The binder covers a mostly helical face of arsenate reductase from Flammeovirgaceae. Two helical stretches and nearby loops offer it a mix of greasy, polar and charged side chains.

Target: MHKIGDPSTIELYVRKDEYKDKQTIALAKSLGRNVHVHDIGTDAFTKTIWKDILKKLNLTPKELMNKANPYYQKNIRGKDFDSEGWLDVLMHHPFLIKAPIAVWKNKVKLLNSPQDLLKI

Starting nanobody: QVQLQESGGGLVQPGGSLTLSCAASGYIYSNSIMGWFRQAPGKENEGVAAIGLSNGDTTYADSVKGRFTISRDNAKDTVYLRMNSLKPEDTAIYYCASFYFDPETDWFYPYWGQGTQVTVSS

The predicted pose of the binder on its target:
Amino acid sequence: MHKIGDPSTIELYVRKDEYKDKQTIALAKSLGRNVHVHDIGTDAFTKTIWKDILKKLNLTPKELMNKANPYYQKNIRGKDFDSEGWLDVLMHHPFLIKAPIAVWKNKVKLLNSPQDLLKI
Amino acid sequence: QVQLQESGGGLVQPGGSLTLSCAASGYIYSNSIMGWFRQAPGKENEGVAAIGLSNGDTTYADSVKGRFTISRDNAKDTVYLRMNSLKPEDTAIYYCASFYFDPETDWFYPYWGQGTQVTVSS
Repeated sequence: MHKIGDPSTIELYVRKDEYKDKQTIALAKSLGRNVHVHDIGTDAFTKTIWKDILKKLNLTPKELMNKANPYYQKNIRGKDFDSEGWLDVLMHHPFLIKAPIAVWKNKVKLLNSPQDLLKI
Repeated sequence: QVQLQESGGGLVQPGGSLTLSCAASGYIYSNSIMGWFRQAPGKENEGVAAIGLSNGDTTYADSVKGRFTISRDNAKDTVYLRMNSLKPEDTAIYYCASFYFDPETDWFYPYWGQGTQVTVSS
């Protein structure tokens, strides 16, 4: 069968109980990728990991948050922090982090649909 | 079982256009993703464009964005790749693929075509 890209491991940051995220994992595997899954909902992450992801996405912590979430709208919208403060908000509210996120070598992509894996 | 047949490849001058077709024989499920992939000699197979059959969402490789358009015939199980402003680096064998997602197993099942050659040369 055909293989897509380098066989290096792709890191997927997901919510394992979300249907779209399950589809993303399954598609990566069917494309012949070695896949390492990180569950945003249950796993512990450092600020360093998120700083690196944000840098490579060229996004601020505020931009990586799901602003449509009712919690964001009620409790976070309209507040102003410096860059480190926004990172603290992100880290304390992991349910607000947009997913899935794919990491392969030095490339990072925020995926809107499973087929966005083709961009990696 | 799904079989995919590509057509429309050929020799074209730089700056020219081609449209590739991918006809499916057999049943294609509405939750499938169909896409085009290419492989140049000595290079890895790479994704070019994909379309989700249920929602019509499209995705393009950065190298082809703005030049290539993937589309689907609403009445048929046929997917097209319109390629404009072709460059020598677009020279490759182009493959159509279909990825069926089975919600009972949470597994994608890939089906691949045999490929069609596109050559961009002056």

Structures and binding outcomes here are all computed, not measured. Numbering runs sequentially along each chain, without an antibody scheme. Every mutation is made in the binder, on the running best.

## Trial 1: Asp106

Problem: Asp106 in CDR3 forms a salt bridge with target Lys22. What does p.Asp106Glu do?

Solution: It brings a predicted gain and is carried forward. Glutamate keeps the bridge and also packs against Lys22, probably thanks to its extra methylene.

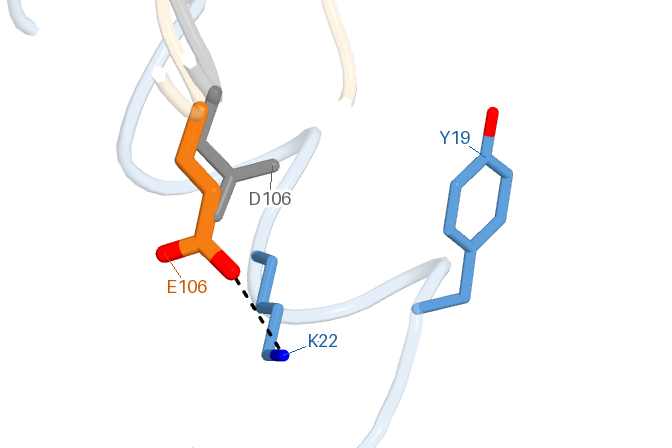
The p.Asp106Glu mutation beside Tyr19 and Lys22, with the old side chain gray, the new one orange and target residues blue. In every panel, a dashed line is a polar contact in that particular model; the text goes by what most predictions agree on, which may be fewer bonds.

## Trial 2: Gly52

Problem: Gly52 in CDR2 only grazes target Gln115. How does p.Gly52Leu fare?

Solution: It ranks far lower, and no reliable complex is predicted. Leucine may be hard to accommodate in this version of the binder.

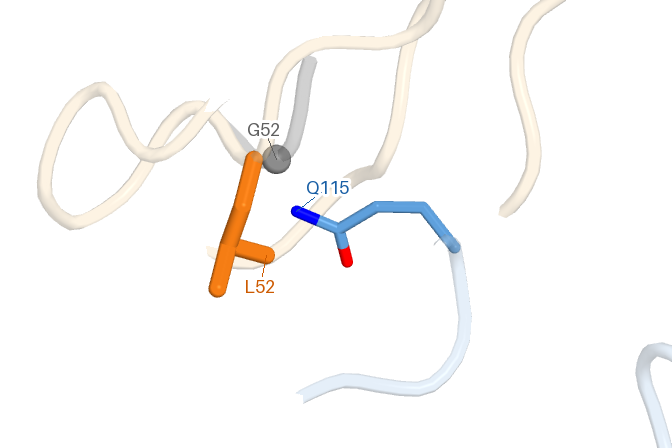
The p.Gly52Leu mutation near target Gln115.

## Trial 3: Phe108

Problem: Phe108 in CDR3 rests on target Gln23, Ala26 and Leu27, with a backbone hydrogen bond to Ser30. What follows from p.Phe108Arg?

Solution: A large predicted loss, with no dependable docking arrangement. At this stage the binder may rely on the ring's packing.

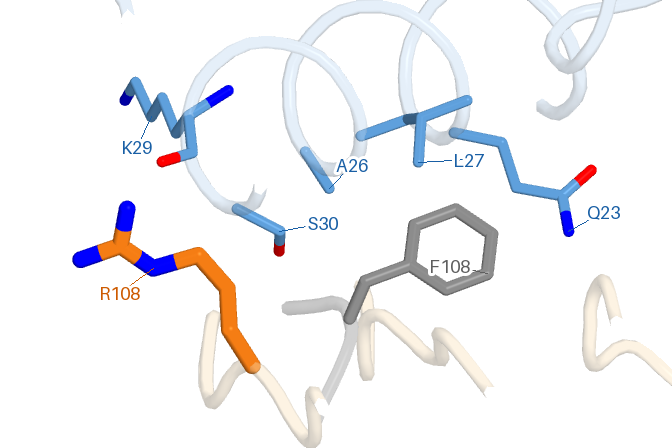
The p.Phe108Arg mutation with target Gln23, Ala26, Leu27, Lys29 and Ser30.

## Trial 4: Pro110

Problem: Pro110 in CDR3 touches target Met1. What happens with p.Pro110Asn?

Solution: The modelled interface improves greatly, and the mutation stays. Asn110 hydrogen-bonds to target Ser30. Elsewhere, binder Asn31 gains hydrogen bonds to target Tyr19 and Gln23, and binder Ile33 reaches target Pro114. Binder Asn45 and Trp112 lose their packing on target Ile4, as does Phe108 on Gln23. Exchanging rigid proline for a polar residue seems to reseat the whole binder.

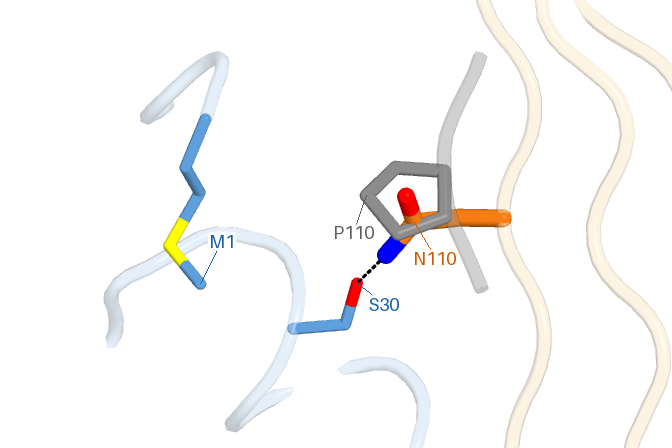
The p.Pro110Asn mutation with target Met1 and Ser30.

## Trial 5: Pro103

Problem: Pro103 in CDR3 lies against target Tyr19. How does p.Pro103Phe compare?

Solution: Predicted binding is sharply reduced, and the binder's placement becomes uncertain. The loop may need proline's constraint or its compact size.

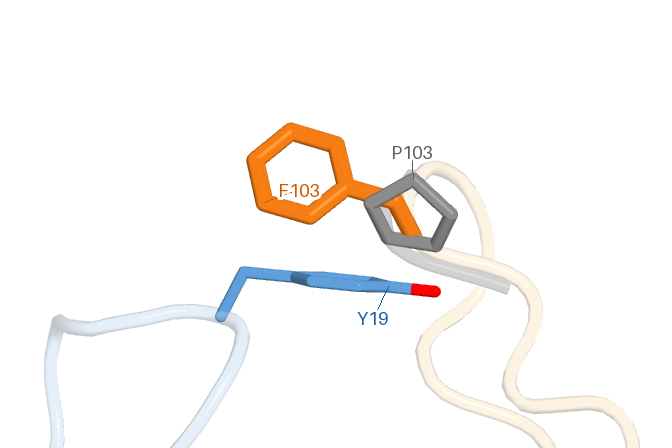
The p.Pro103Phe mutation beside target Tyr19.

## Trial 6: Phe108

Problem: Binder Phe108 now contacts target Ala26, Leu27 and Ser30. What is the effect of p.Phe108Tyr?

Solution: The design ranks far lower. Tyrosine trades Leu27 for Lys29, while binder Phe99 picks up Ser30. The hydroxyl may displace the ring, but these modest shifts do not explain so large a drop.

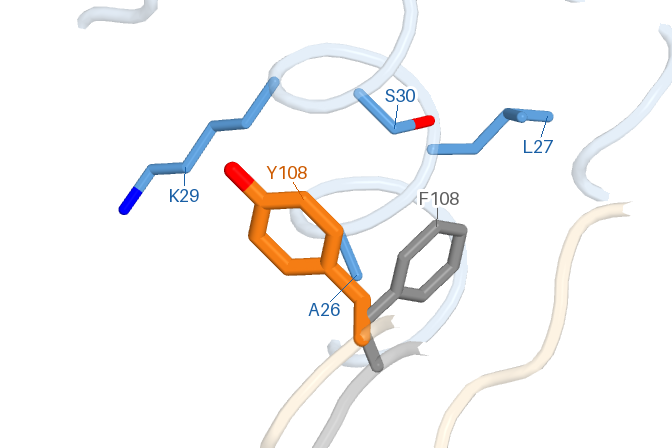
The p.Phe108Tyr mutation with target Ala26, Leu27, Lys29 and Ser30.

## Trial 7: Phe101

Problem: Phe101 in CDR3 packs against target Tyr19, Lys22, Gln23 and Ala26, and makes a backbone hydrogen bond to Tyr19. What does p.Phe101Gln do?

Solution: The modelled interface deteriorates severely, leaving no trustworthy pose. Glutamine probably cannot replace a broad ring lying along the helix.

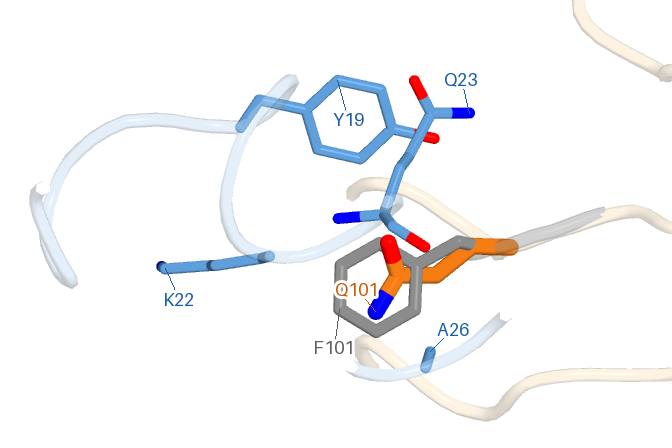
The p.Phe101Gln mutation with target Tyr19, Lys22, Gln23 and Ala26.

## Trial 8: Asn31

Problem: Asn31 in CDR1 hydrogen-bonds to target Tyr19 and has a backbone hydrogen bond with Gln23. How does p.Asn31Ser fare?

Solution: Predicted affinity decreases. The Gln23 bond survives but the Tyr19 bond goes, presumably because serine is too short.

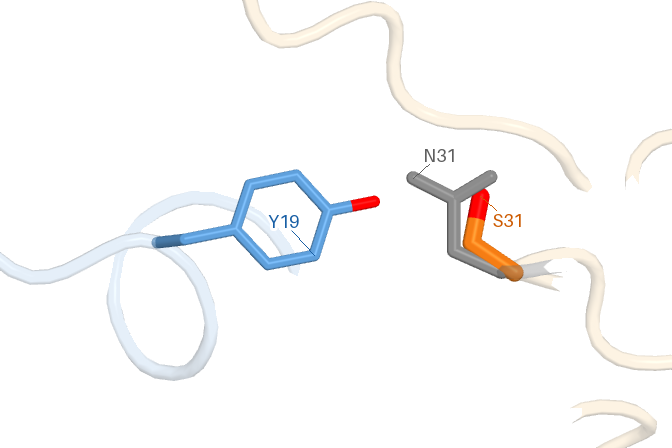
The p.Asn31Ser mutation near target Tyr19.

## Trial 9: Phe108

Problem: Binder Phe108 still sits on target Ala26, Leu27 and Ser30. What does p.Phe108Arg do with Asn110 in place?

Solution: Predicted binding is improved, and Arg108 joins the running best. It packs on Ala26 and Lys29 and hydrogen-bonds to Ser30. Binder Phe99 gains contact with Ser30, while Glu106 loses its packing on target Lys22.

Only p.Pro110Asn separates this design from that of trial 3, so arginine's value depends on that change. The reseated loop may let it form a hydrogen bond that tyrosine does not.

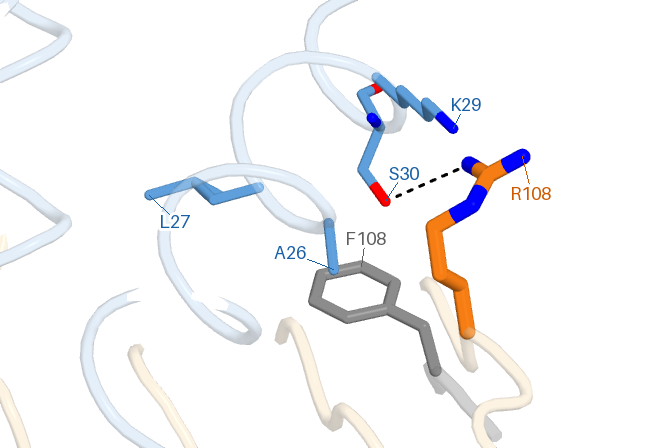
The p.Phe108Arg mutation with target Ala26, Leu27, Lys29 and Ser30.

## Trial 10: Ala50

Problem: Ala50 in CDR2 nestles against target Gln115 and Leu118. What comes of p.Ala50Thr?

Solution: The predicted loss is large. Threonine keeps Leu118 and hydrogen-bonds to Gln115, but binder Ile33 moves from target Gln23 and Pro114 to Gln115, and binder Asn31 loses its bond to Gln23. The branched side chain likely nudges the binder out of position, costing more than the new bond returns.

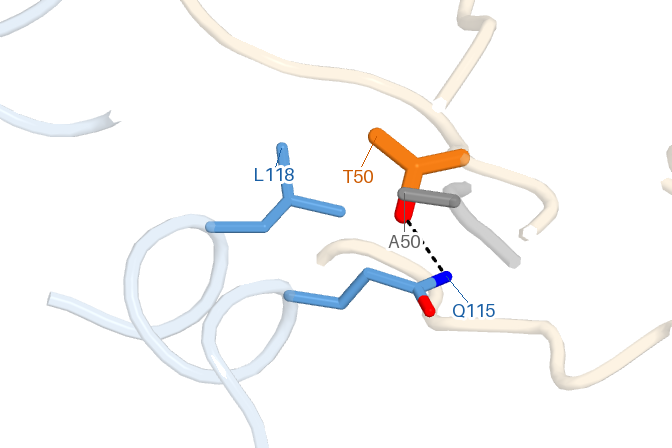
The p.Ala50Thr mutation with target Gln115 and Leu118.

## Trial 11: Gly52

Problem: Binder Gly52 still just brushes target Gln115. How does p.Gly52Leu behave alongside Arg108 and Asn110?

Solution: Predicted binding is essentially unchanged, so glycine stays. Leucine only skims target Gln23, Pro114 and Gln115. The CDR3 changes since trial 2 apparently make it tolerable without giving it anything to grip.

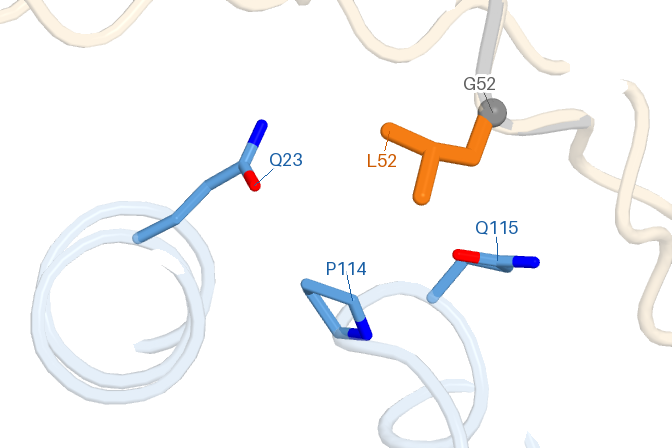
The p.Gly52Leu mutation with target Gln23, Pro114 and Gln115.

## Trial 12: Phe99

Problem: Phe99 in CDR3 covers target Leu27, Ser30 and Leu31. What happens with p.Phe99Leu?

Solution: Predicted affinity decreases steeply. Leucine reaches only Leu27, which suggests that this patch needs the ring's breadth as well as its greasiness.

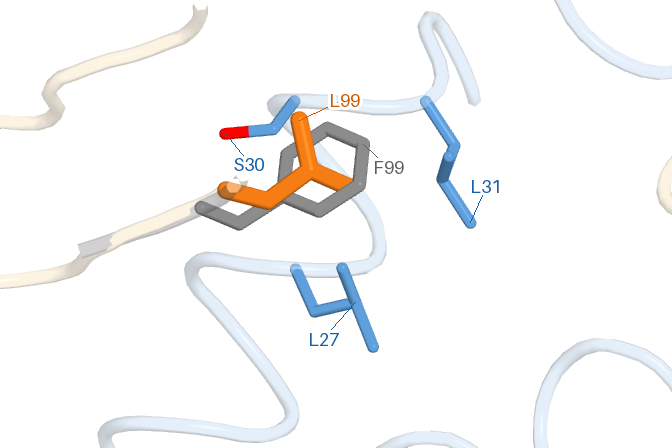
The p.Phe99Leu mutation with target Leu27, Ser30 and Leu31.

## Trial 13: Thr58

Problem: Thr58 in CDR2 has only marginal contact with target Gln115. What does p.Thr58Asp change?

Solution: The design ranks about level and is not kept. Aspartate is just as peripheral, and its charge seems to find no partner.

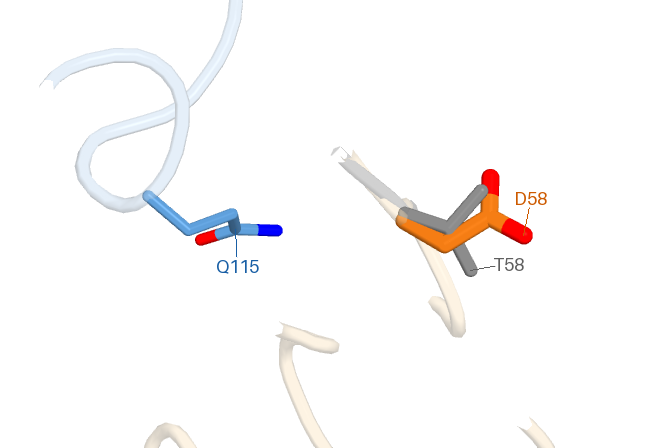
The p.Thr58Asp mutation near target Gln115.

## Trial 14: Phe101

Problem: Binder Phe101 spans target Tyr19, Lys22, Gln23 and Ala26. How does p.Phe101Tyr compare?

Solution: The modelled interface holds steady, and phenylalanine remains. Tyrosine preserves the packing and the backbone bond to Tyr19, so the ring appears to do the work.

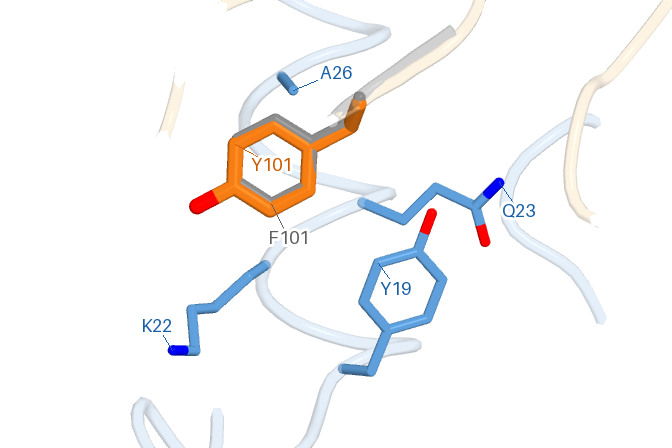
The p.Phe101Tyr mutation with target Tyr19, Lys22, Gln23 and Ala26.

## Trial 15: Thr59

Problem: Thr59 in CDR2 touches target Gln115, Asp116 and Lys119, hydrogen-bonding to Asp116. What follows from p.Thr59Glu?

Solution: Predicted binding is reduced. Glutamate gains a salt bridge with Lys119 but replaces the bond to Asp116 with a close approach of like charges. Binder Ala50 also loses contact with Gln115. Together these costs probably outweigh the bridge.

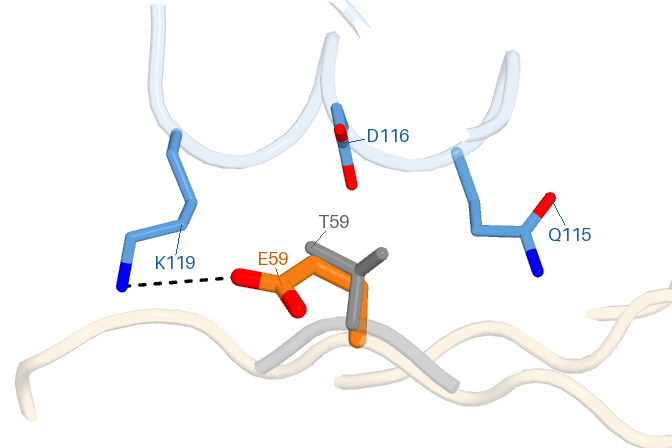
The p.Thr59Glu mutation with target Gln115, Asp116 and Lys119.

## Trial 16: Phe99

Problem: Binder Phe99 lies across target Leu27, Ser30 and Leu31. How does p.Phe99Trp fare?

Solution: It ranks far lower, with no credible bound model. Given the leucine result, the site seems size-selective, and tryptophan may overfill it.

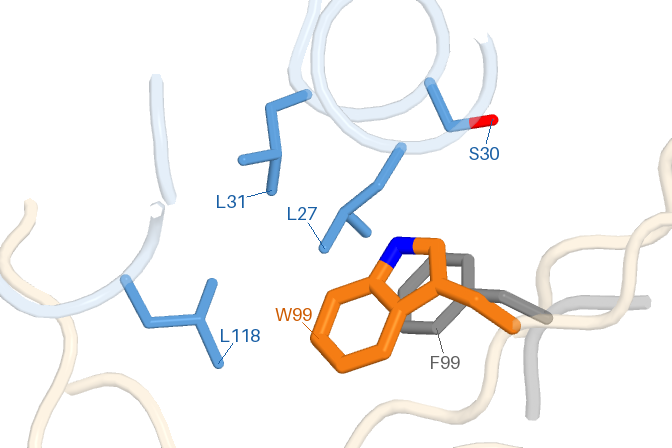
The p.Phe99Trp mutation with target Leu27, Ser30, Leu31 and Leu118.

## Trial 17: Thr58

Problem: Binder Thr58 remains at the fringe, near target Gln115. What is the effect of p.Thr58Ser?

Solution: There is no appreciable predicted change, and threonine stays. Serine also hardly meets Gln115, consistent with a position that contributes little.

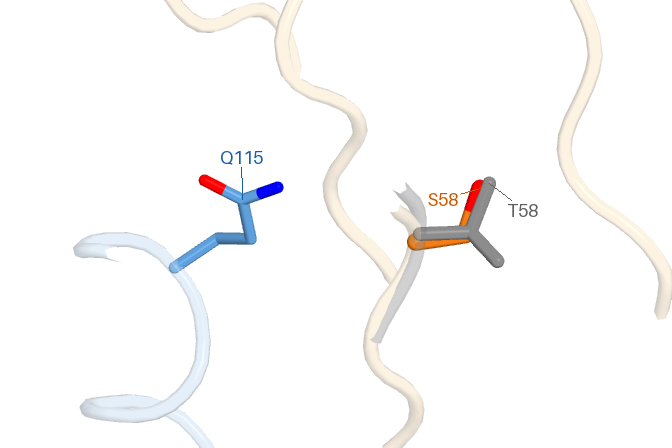
The p.Thr58Ser mutation near target Gln115.

## Trial 18: Phe101

Problem: Binder Phe101 still packs along target Tyr19, Lys22, Gln23 and Ala26. What does p.Phe101Asp do?

Solution: The result is a heavy predicted loss, and the complex cannot be modelled with confidence. Even with Lys22 nearby, a short acid appears no better able than glutamine to replace the ring.

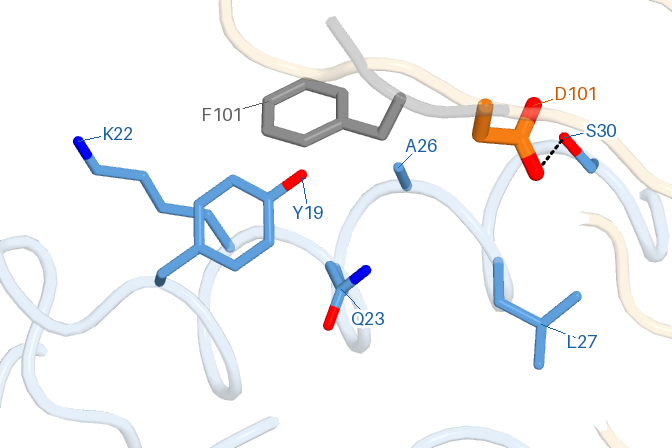
The p.Phe101Asp mutation with target Tyr19, Lys22, Gln23, Ala26, Leu27 and Ser30.

## What the target wants

The overall best design carries p.Asp106Glu + p.Phe108Arg + p.Pro110Asn. It ranks far higher than the start, and its interface is predicted with confidence.

Final nanobody: QVQLQESGGGLVQPGGSLTLSCAASGYIYSNSIMGWFRQAPGKENEGVAAIGLSNGDTTYADSVKGRFTISRDNAKDTVYLRMNSLKPEDTAIYYCASFYFDPETEWRYNYWGQGTQVTVSS

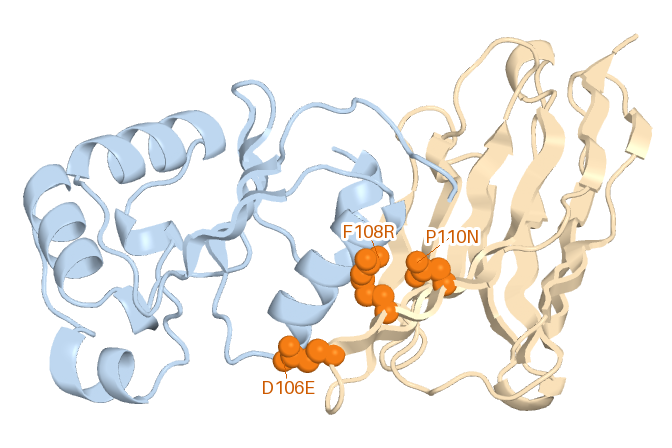
The whole final complex, with the target pale blue, the binder pale orange and side chains that differ from the start as orange spheres.

Along the target helix from Tyr19 to Leu31, the predictions favor two binder rings: phenylalanine at 99 and either phenylalanine or tyrosine at 101. Around them, they favor Pro103 against Tyr19 and polar side chains with enough reach: Asn31 for Tyr19, Glu106 for Lys22, and Asn110 and Arg108 for Ser30. Arg108 is favored only once Asn110 is present.

At the target helix bearing Gln115, the predictions favor a small Ala50 and a neutral, hydrogen-bonding Thr59. Binder position 58 tolerates both alternatives tried, while tolerance at 52 depends on CDR3. Binder Phe37 covers target Ile4, Leu31 and Leu118, though no trial tests it.

The predictions argue against resizing the binder's ring at 99, removing the one at 101, placing phenylalanine at 103 or tyrosine at 108, shortening 31, crowding 50, or putting an acid at 59 next to target Asp116.